# Editing a minibinder against an ArsR family regulator

The target is an ArsR family transcriptional regulator from Halomarina.

Target sequence: MLATNADSEAVTTPTTDEALALLTDVHRRRVLVSLLDDDIVDPETTLLGDDCPAVELHHVHLPKLDEADVVDWDRDGGFVHRGDRYESIRPLLELLAENPGHLPPNWL

Starting binder sequence: MSRRERRERRRKLRRFFRLSRRVIRSAKRRGDPSEESLKEELLGRFAYVMNGSASPVSPESLDPSIARLIARKARRFHELLTA

Predicted complex (target, then binder):
């Protein structure tokens, strides 16, 4: 973990356990991985073909990611940007995306 | 980009997302248009919202993330119309 010494407003960063808890769900993993290449995504089209119920996406997954500040969810517009803490988990997300053959099926 | 500029861009993005839902209604009236036709209409609405003009906009001239977002919306709308 790298602390941002130039940003005093960043009092907390995700712990390893907090980061892993965010990654326990396939839908959250897919949204976070999609943000590696895109700085804005529509999560409903990103999860196209995924069996994520809209209620679960909007009331469970997006709130969790937004509250942790790893994504910035515009509820009115429905789009998602990277949050202020996204960069703290980016190396882990890159490791996952670059090594799909090491992952269980349907993990990403 | 200033805070004011970021807020204005967000407001325009929200407007684009709202107006893009009209694309599917328009397509139904014309009969199931192609994915490419839907993409062209979405590009026009994006240019209208961001620049005040519906002049054609090449996907290469857009931010790559925006271009991919529009392409995915066109594909989704096409799938909804043909399902």
């Amino acid at each position: 973990m790298l602390a941002t010494n130039a940003d005093s407003e960043a009092v907390t960063t995700p712990t390893t356990d907090e980061a892993l808890a965010l990654l326990t769900d396939v839908h959250r993993r897919r949204v976070l991985v999609s943000l590696l290449d895109d700085d804005i995504v529509d999560p409903e089209t990103t999860l196209l073909g995924d069996d994520c119920p809209a209620v679960e996406l909007h009331h469970v997954h997006l709130p969790k990611l937004d509250e942790a500040d790893v994504v910035d969810w515009d509820r009115d517009g429905g789009f998602v940007h990277r949050g202020d803490r996204y960069e703290s988990i980016r190396p882990l997300l890159e490791l996952l995306a670059e090594n799909p053959g090491h992952l269980p099926p349907n993990w990403l | 980009m200033s805070r004011r500029e970021r807020r204005e861009r967000r407001r325009k993005l929200r407007r684009f997302f709202r107006l893009s839902r009209r694309v599917i209604r328009s397509a139904k009236r014309r009969g199931d248009p192609s994915e490419e036709s839907l993409k062209e209409e979405l590009l026009g609405r994006f240019a209208y919202v961001m620049n005040g003009s519906a002049s054609p906009v090449s996907p290469e001239s857009l931010d790559p993330s925006i271009a991919r977002l529009i392409a995915r919306k066109a594909r989704r709308f096409h799938e909804l119309l043909t399902a």

Every structure and outcome here is a computed prediction, and none has been confirmed by experiment.

## Design 1

Q: Binder Phe17 rests against target Asp42, Gly77 and Phe79, binder Arg76 touches target Thr45, and binder Pro33 has no lasting contact. What do F17M, P33A and R76Y do together?

A: The modelled interaction gets stronger, and this design becomes the parent sequence for further edits. Met17 keeps the same partners and Ala33 gains none, while Tyr76 reaches target Leu48 as well as Thr45. That added nonpolar packing may help, though no edit can be credited alone.

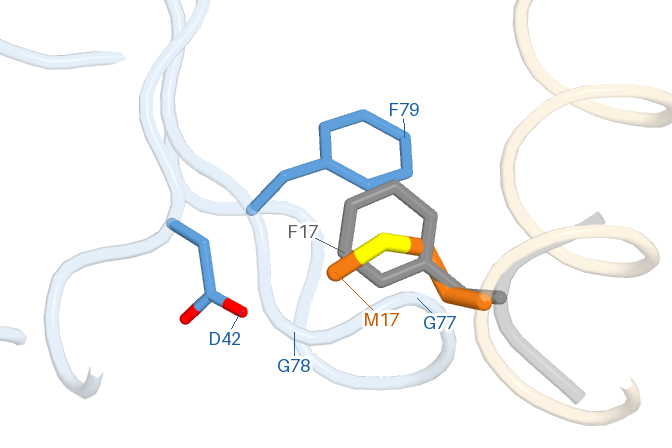
F17M is shown beside target Asp42, Gly77 and Phe79, with the old side chain gray, the new one orange and target residues blue. Each close-up shows one of several predicted models, with close polar atoms joined by dashes; the description keeps to bonds found in a majority of the models.

## Design 2

Q: Binder Arg14, Arg72 and Lys73 form salt bridges with target Asp74, Asp38 and Asp42, respectively. How does a design with R14N, R72A and K73E fare?

A: It is far inferior by the score, with no reliable placement on the target. Removing three positive partners of target aspartates, and making one negative, probably spoils the charge match.

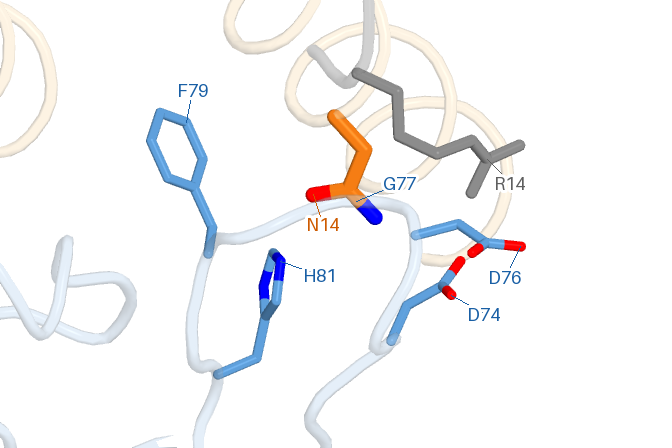
R14N is shown near target Asp74, Gly77 and Phe79.

## Design 3

Q: Lys73, in the binder's third helix, pairs with target Asp42. What follows from K73R?

A: The modelled interaction gets weaker. Arg73 keeps the salt bridge, but binder Leu69 loses contact with target Val41. The bulkier charged group may disturb nearby packing.

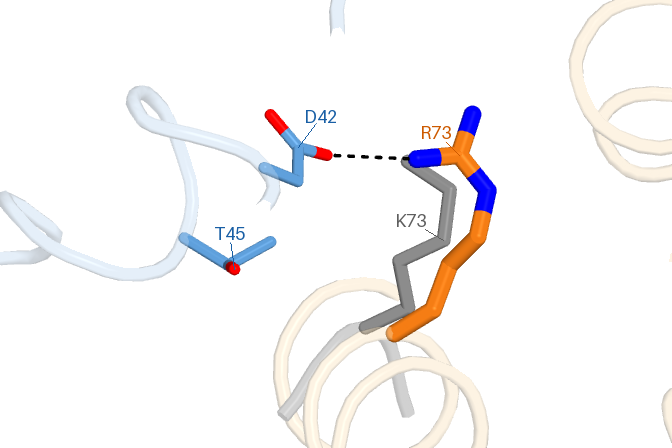
K73R appears with target Asp42 and Thr45.

## Design 4

Q: Binder Asp63 lies near target Asp39, and binder Ile66 touches target Ile40. Binder Arg68 pairs with target Asp38 and hydrogen-bonds to the backbone of target Asp37. What happens with D63E, I66R and R68T?

A: By the score, the design is far inferior, and its binding geometry is uncertain. Threonine probably cannot replace the arginine's bonds, and a charge beside target Ile40 may add to the cost.

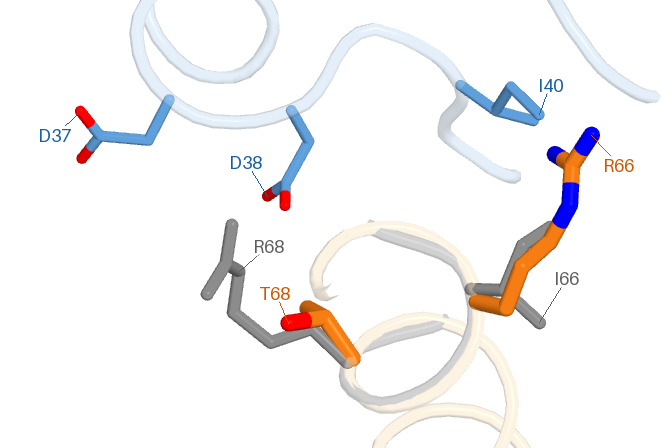
I66R and R68T are overlaid on the earlier pose, near target Asp37, Asp38 and Ile40.

## Design 5

Q: Arg10, in the binder's first helix, forms a salt bridge with target Asp72 and touches target His81. What does R10E do?

A: It weakens the modelled interaction. Glu10 touches target Phe79 and hydrogen-bonds to His81, but sits near target Asp74, suggesting charge repulsion. Binder Met17 and Leu69 also lose their respective contacts with target Phe79 and Ile40.

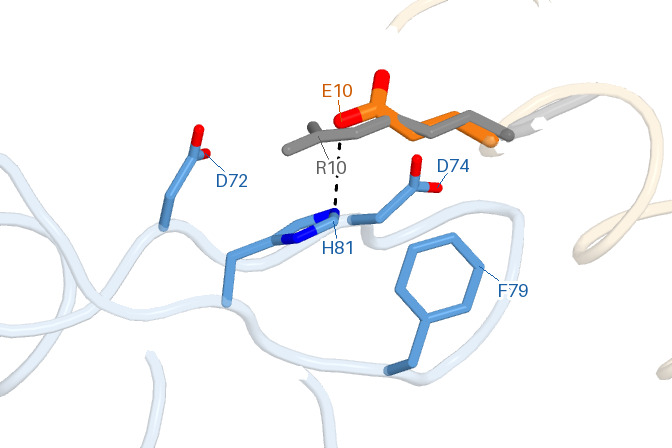
R10E is drawn among target Asp72, Asp74, Phe79 and His81.

## Design 6

Q: Binder Glu79, late in the third helix, only grazes target Leu48. How does E79I compare?

A: The score is essentially unchanged, and the parent sequence stays. Ile79 does pack against Leu48, but this contact may be too peripheral to matter.

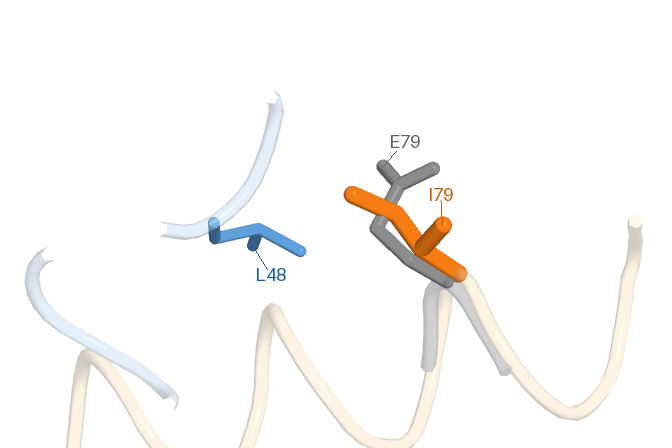
E79I is shown beside target Leu48.

## Design 7

Q: Binder Leu69 sits against target Ile40 and Val41, binder Arg72 pairs with target Asp38, and binder Glu79 brushes target Leu48. What comes of L69I, R72N and E79I?

A: The modelled interaction gets much weaker. Ile69 keeps both partners and Ile79 packs against Leu48, but Asn72 trades the salt bridge for contact with target Thr45. Binder Arg68 also loses its hydrogen bond to target Asp37. Since E79I alone is neutral, the lost charge or the altered shape at position 69 is the likelier cause.

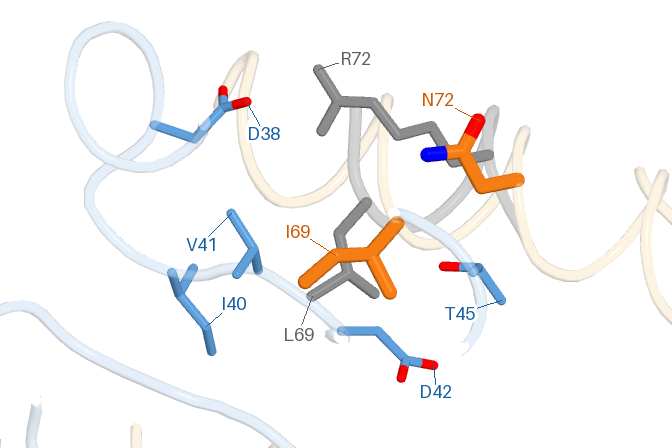
L69I and R72N appear with target Asp38, Ile40, Val41 and Thr45.

## Design 8

Q: Binder Arg10 contacts target Asp72 and His81, while binder Ser65 hydrogen-bonds to target Asp38 and Asp39. What is the effect of R10N with S65Y?

A: This pair is far inferior by the score and yields no dependable pose. Tyrosine may be too large for serine's close hydrogen bonds, although R10N could also contribute.

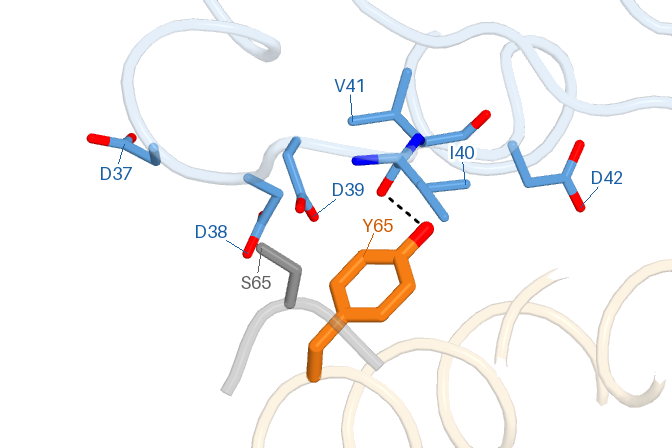
S65Y is shown near target Asp38, Asp39 and Ile40.

## Design 9

Q: Binder Met17 lies against target Asp42, Gly77 and Phe79. How does M17H fare?

A: A much weaker modelled interaction results. His17 touches Gly77 and Phe79 and hydrogen-bonds to the Gly77 backbone, but leaves Asp42. Target Phe79 also exchanges contact with binder Arg14 for binder Leu69. This spot seems to prefer a nonpolar side chain to an extra hydrogen bond.

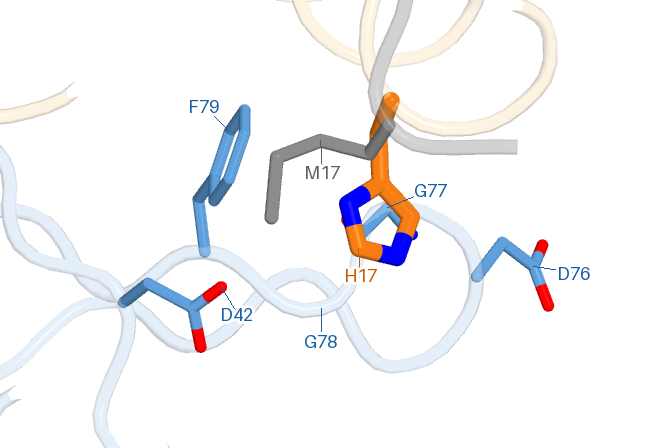
M17H is drawn beside target Asp42, Gly77 and Phe79.

## Design 10

Q: Binder Arg14 contacts target Asp74, Gly77 and Phe79, binder Arg68 holds target Asp37 and Asp38, and binder Leu69 covers target Ile40 and Val41. What do R14Y, R68M and L69R do?

A: The result is far inferior by the score, and the binder cannot be placed with confidence. Two salt-bridging residues are gone and a charge replaces a nonpolar contact, any of which could be responsible.

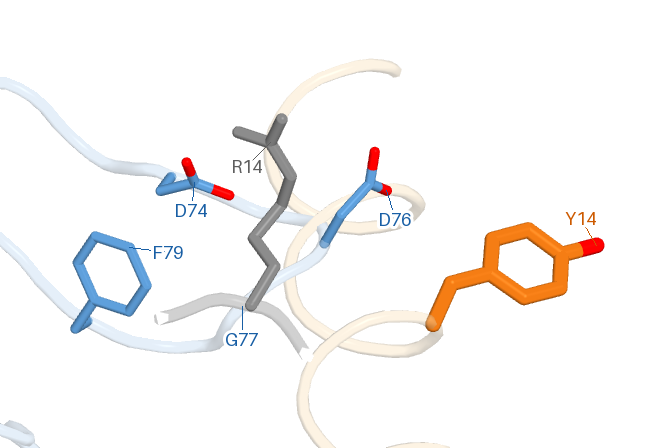
R14Y is overlaid on the earlier pose, near target Asp74, Gly77 and Phe79.

## Design 11

Q: Binder Leu13 packs against target Ile40 and Phe79, binder Arg18 has no consistent partner, and binder Arg68 bonds to target Asp37 and Asp38. What follows from L13N, R18F and R68S?

A: The modelled interaction gets far weaker, leaving no trustworthy pose. Losing the leucine's packing and the bonds of Arg68 is a plausible cause, but the effects cannot be separated.

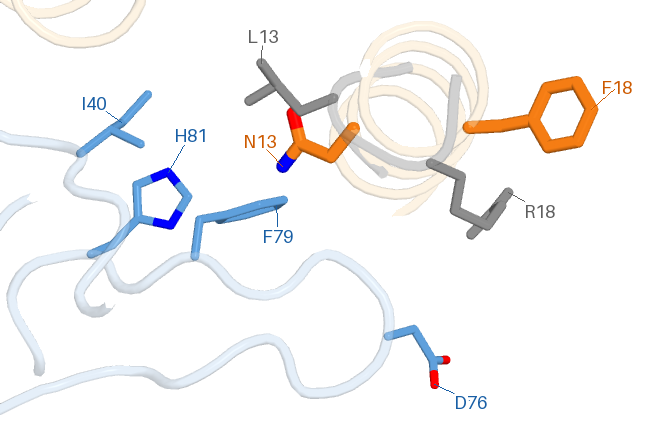
L13N and R18F are overlaid on the earlier pose, with target Ile40, Asp76 and Phe79.

## Design 12

Q: Binder Arg10 pairs with target Asp72 and leans on target His81. What happens with R10F?

A: The design is superior by the score and becomes the parent sequence. Phe10 packs against target Ile40, Phe79 and His81, and binder Arg9 now reaches Ile40. Binder Met17 loses target Phe79 and binder Leu69 loses target Ile40, as with R10E. Covering this largely nonpolar patch with a ring apparently outweighs those losses and the missing salt bridge.

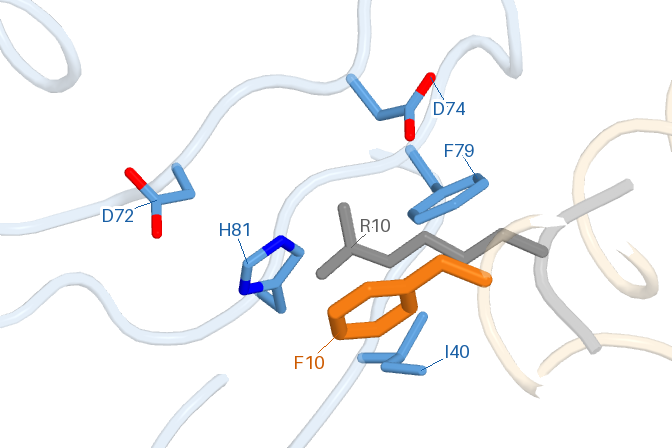
R10F appears among target Ile40, Asp72, Phe79 and His81.

## Design 13

Q: Binder Lys73 still pairs with target Asp42. What does K73R do with binder Phe10 in place?

A: Again the modelled interaction gets weaker. The salt bridge survives, but binder Leu69 loses target Val41, and binder Tyr76 loses a hydrogen bond to target Glu44. The repeat suggests that lysine's shape matters along with its charge.

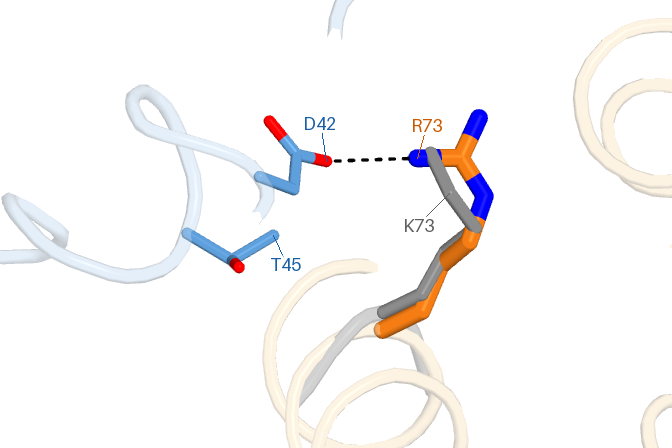
K73R is shown with target Asp42 and Thr45.

## Design 14

Q: Binder Arg6 skims target His81, binder Arg72 pairs with target Asp38, and binder Tyr76 contacts target Glu44, Thr45 and Leu48. How do R6H, R72Y and Y76Q fare?

A: They make the design far inferior by the score, with its position on the target unresolved. Losing both a salt bridge and the packing of Tyr76 may loosen the third helix's hold.

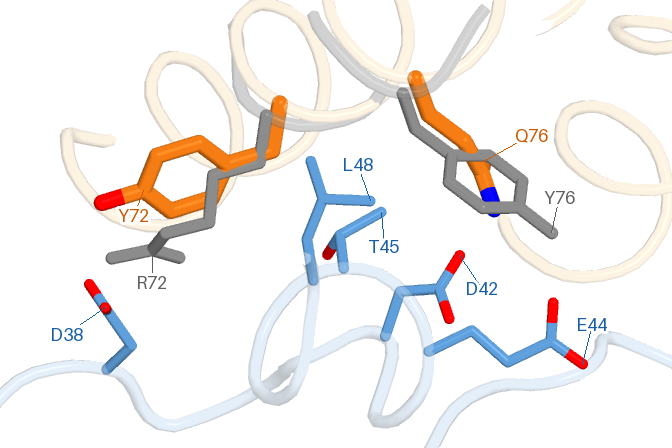
Y76Q and R72Y are drawn with target Asp38, Glu44, Thr45 and Leu48.

## Design 15

Q: Arg22 and Arg25, in the binder's first helix, make no sustained contact with the target. What comes of R22S and R25E?

A: The modelled interaction gets stronger, so both edits join the parent sequence. Neither new residue has a steady target partner, and the contacts do not explain the gain.

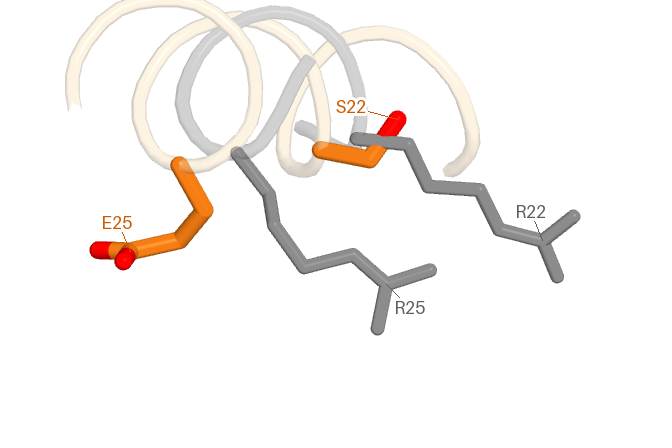
R22S and R25E are shown with no target residue near enough to draw.

## Design 16

Q: Binder Tyr76 hydrogen-bonds to target Glu44 and rests on target Thr45 and Leu48. What is the effect of Y76E?

A: The design is far inferior by the score. Glu76 hydrogen-bonds to Thr45 but gives up the ring's packing and lies near target Asp42. Lost packing and charge repulsion probably both count.

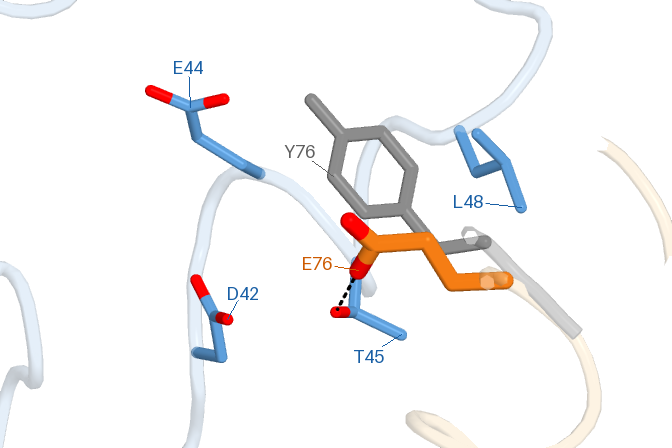
Y76E appears beside target Asp42, Glu44, Thr45 and Leu48.

## Design 17

Q: Binder Arg9 forms a salt bridge with target Asp39 and touches target Ile40. How does R9I compare?

A: It is inferior by the score. Ile9 makes no stable contact. Binder Ser65 loses hydrogen bonds to the target Asp38 and Asp39 side chains, though it now packs against Asp39, and binder Leu69 regains target Ile40. The new packing seems not to repay the lost polar bonds.

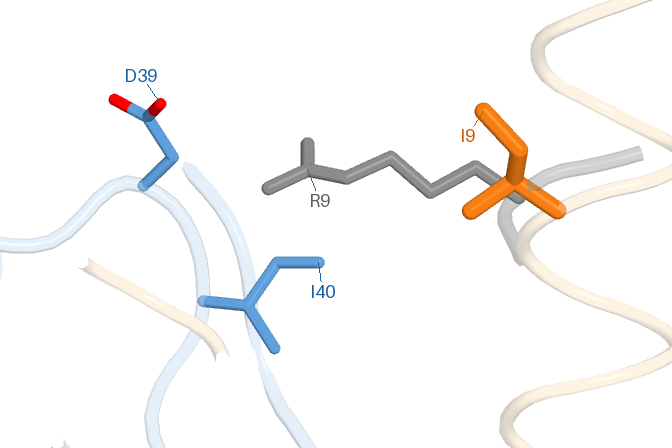
R9I is shown near target Asp39 and Ile40.

## Design 18

Q: Binder Met17 touches target Asp42 and Gly77, and binder Arg68 bonds to target Asp37 and Asp38. What do M17Q and R68I do?

A: The modelled interaction gets much weaker. The binder adopts another pose, in which Gln17 only brushes the target and Ile68 has no regular partner. One or both original residues probably help set the orientation.

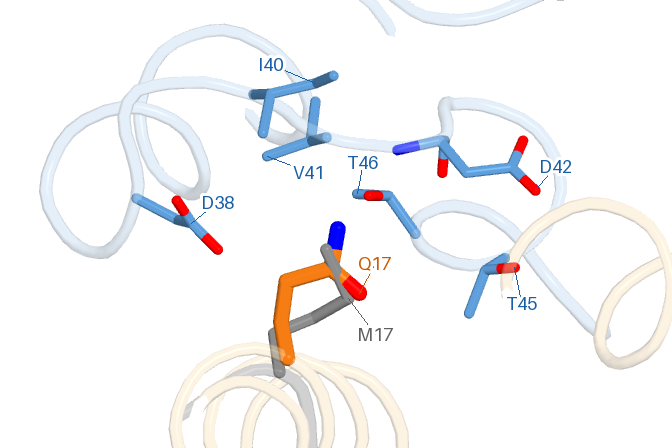
M17Q is shown with the old binder overlaid on the new pose, near target Asp38, Val41, Asp42 and Thr45.

## Design 19

Q: Binder Lys73 pairs with target Asp42 and touches target Thr45. What happens with K73S?

A: By the score it is far inferior, and no reliable arrangement emerges. Short, uncharged serine cannot form the salt bridge, which suggests that this lysine is an anchor.

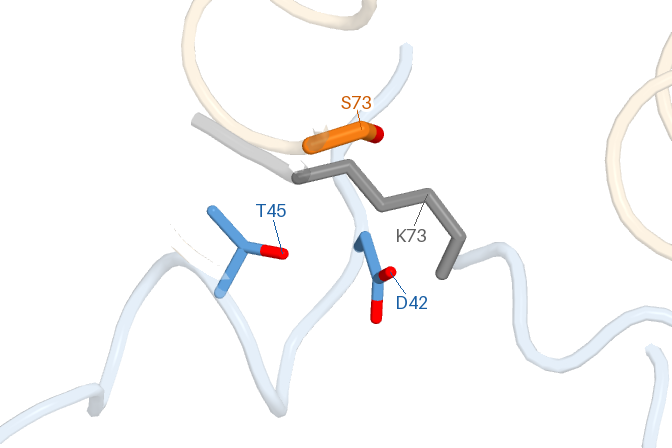
K73S is drawn with target Asp42 and Thr45.

## The best design

Design 15 is the best overall, carrying R10F, F17M, R22S, R25E, P33A and R76Y. Its modelled interaction is far stronger than the starting binder's, and its interface is predicted with confidence.

Final binder sequence: MSRRERRERFRKLRRFMRLSRSVIESAKRRGDASEESLKEELLGRFAYVMNGSASPVSPESLDPSIARLIARKARYFHELLTA

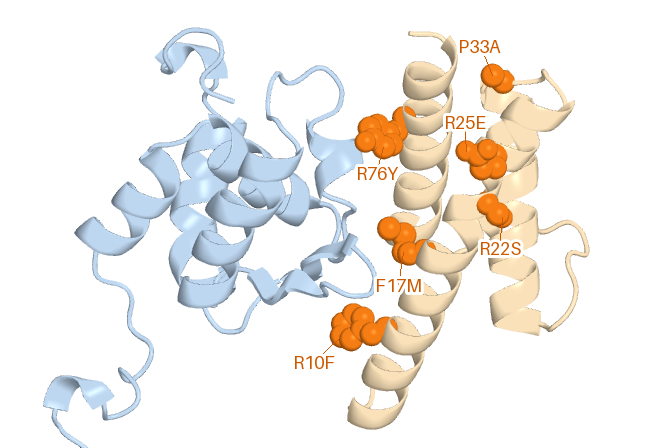
The final complex shows the target in pale blue and the binder in pale orange, with side chains changed from the start as orange spheres.

## What this target wants from a binder

The predictions favor nonpolar packing surrounded by positive charges that meet the target's aspartates. On the binder's first helix, they favor an aromatic ring at position 10 and leucine at 13 over target Ile40 and Phe79, a nonpolar residue at 17, and arginines at 9 and 14 facing target Asp39 and Asp74.

On the binder's third helix, they favor lysine at 73 for target Asp42 and tyrosine at 76 for target Glu44, Thr45 and Leu48. Small, polar Ser65 joins binder Arg68 and Arg72 around target Asp38, while binder Leu69 covers target Val41. Support for binder positions 13, 14, 65, 68, 69 and 72 is less direct, since they change only alongside other edits.

The predictions disfavor acidic residues at binder positions 10 and 76, polar replacements at 17, removal of the salt bridges at 9 and 73, and even the conservative exchange of Lys73 for arginine.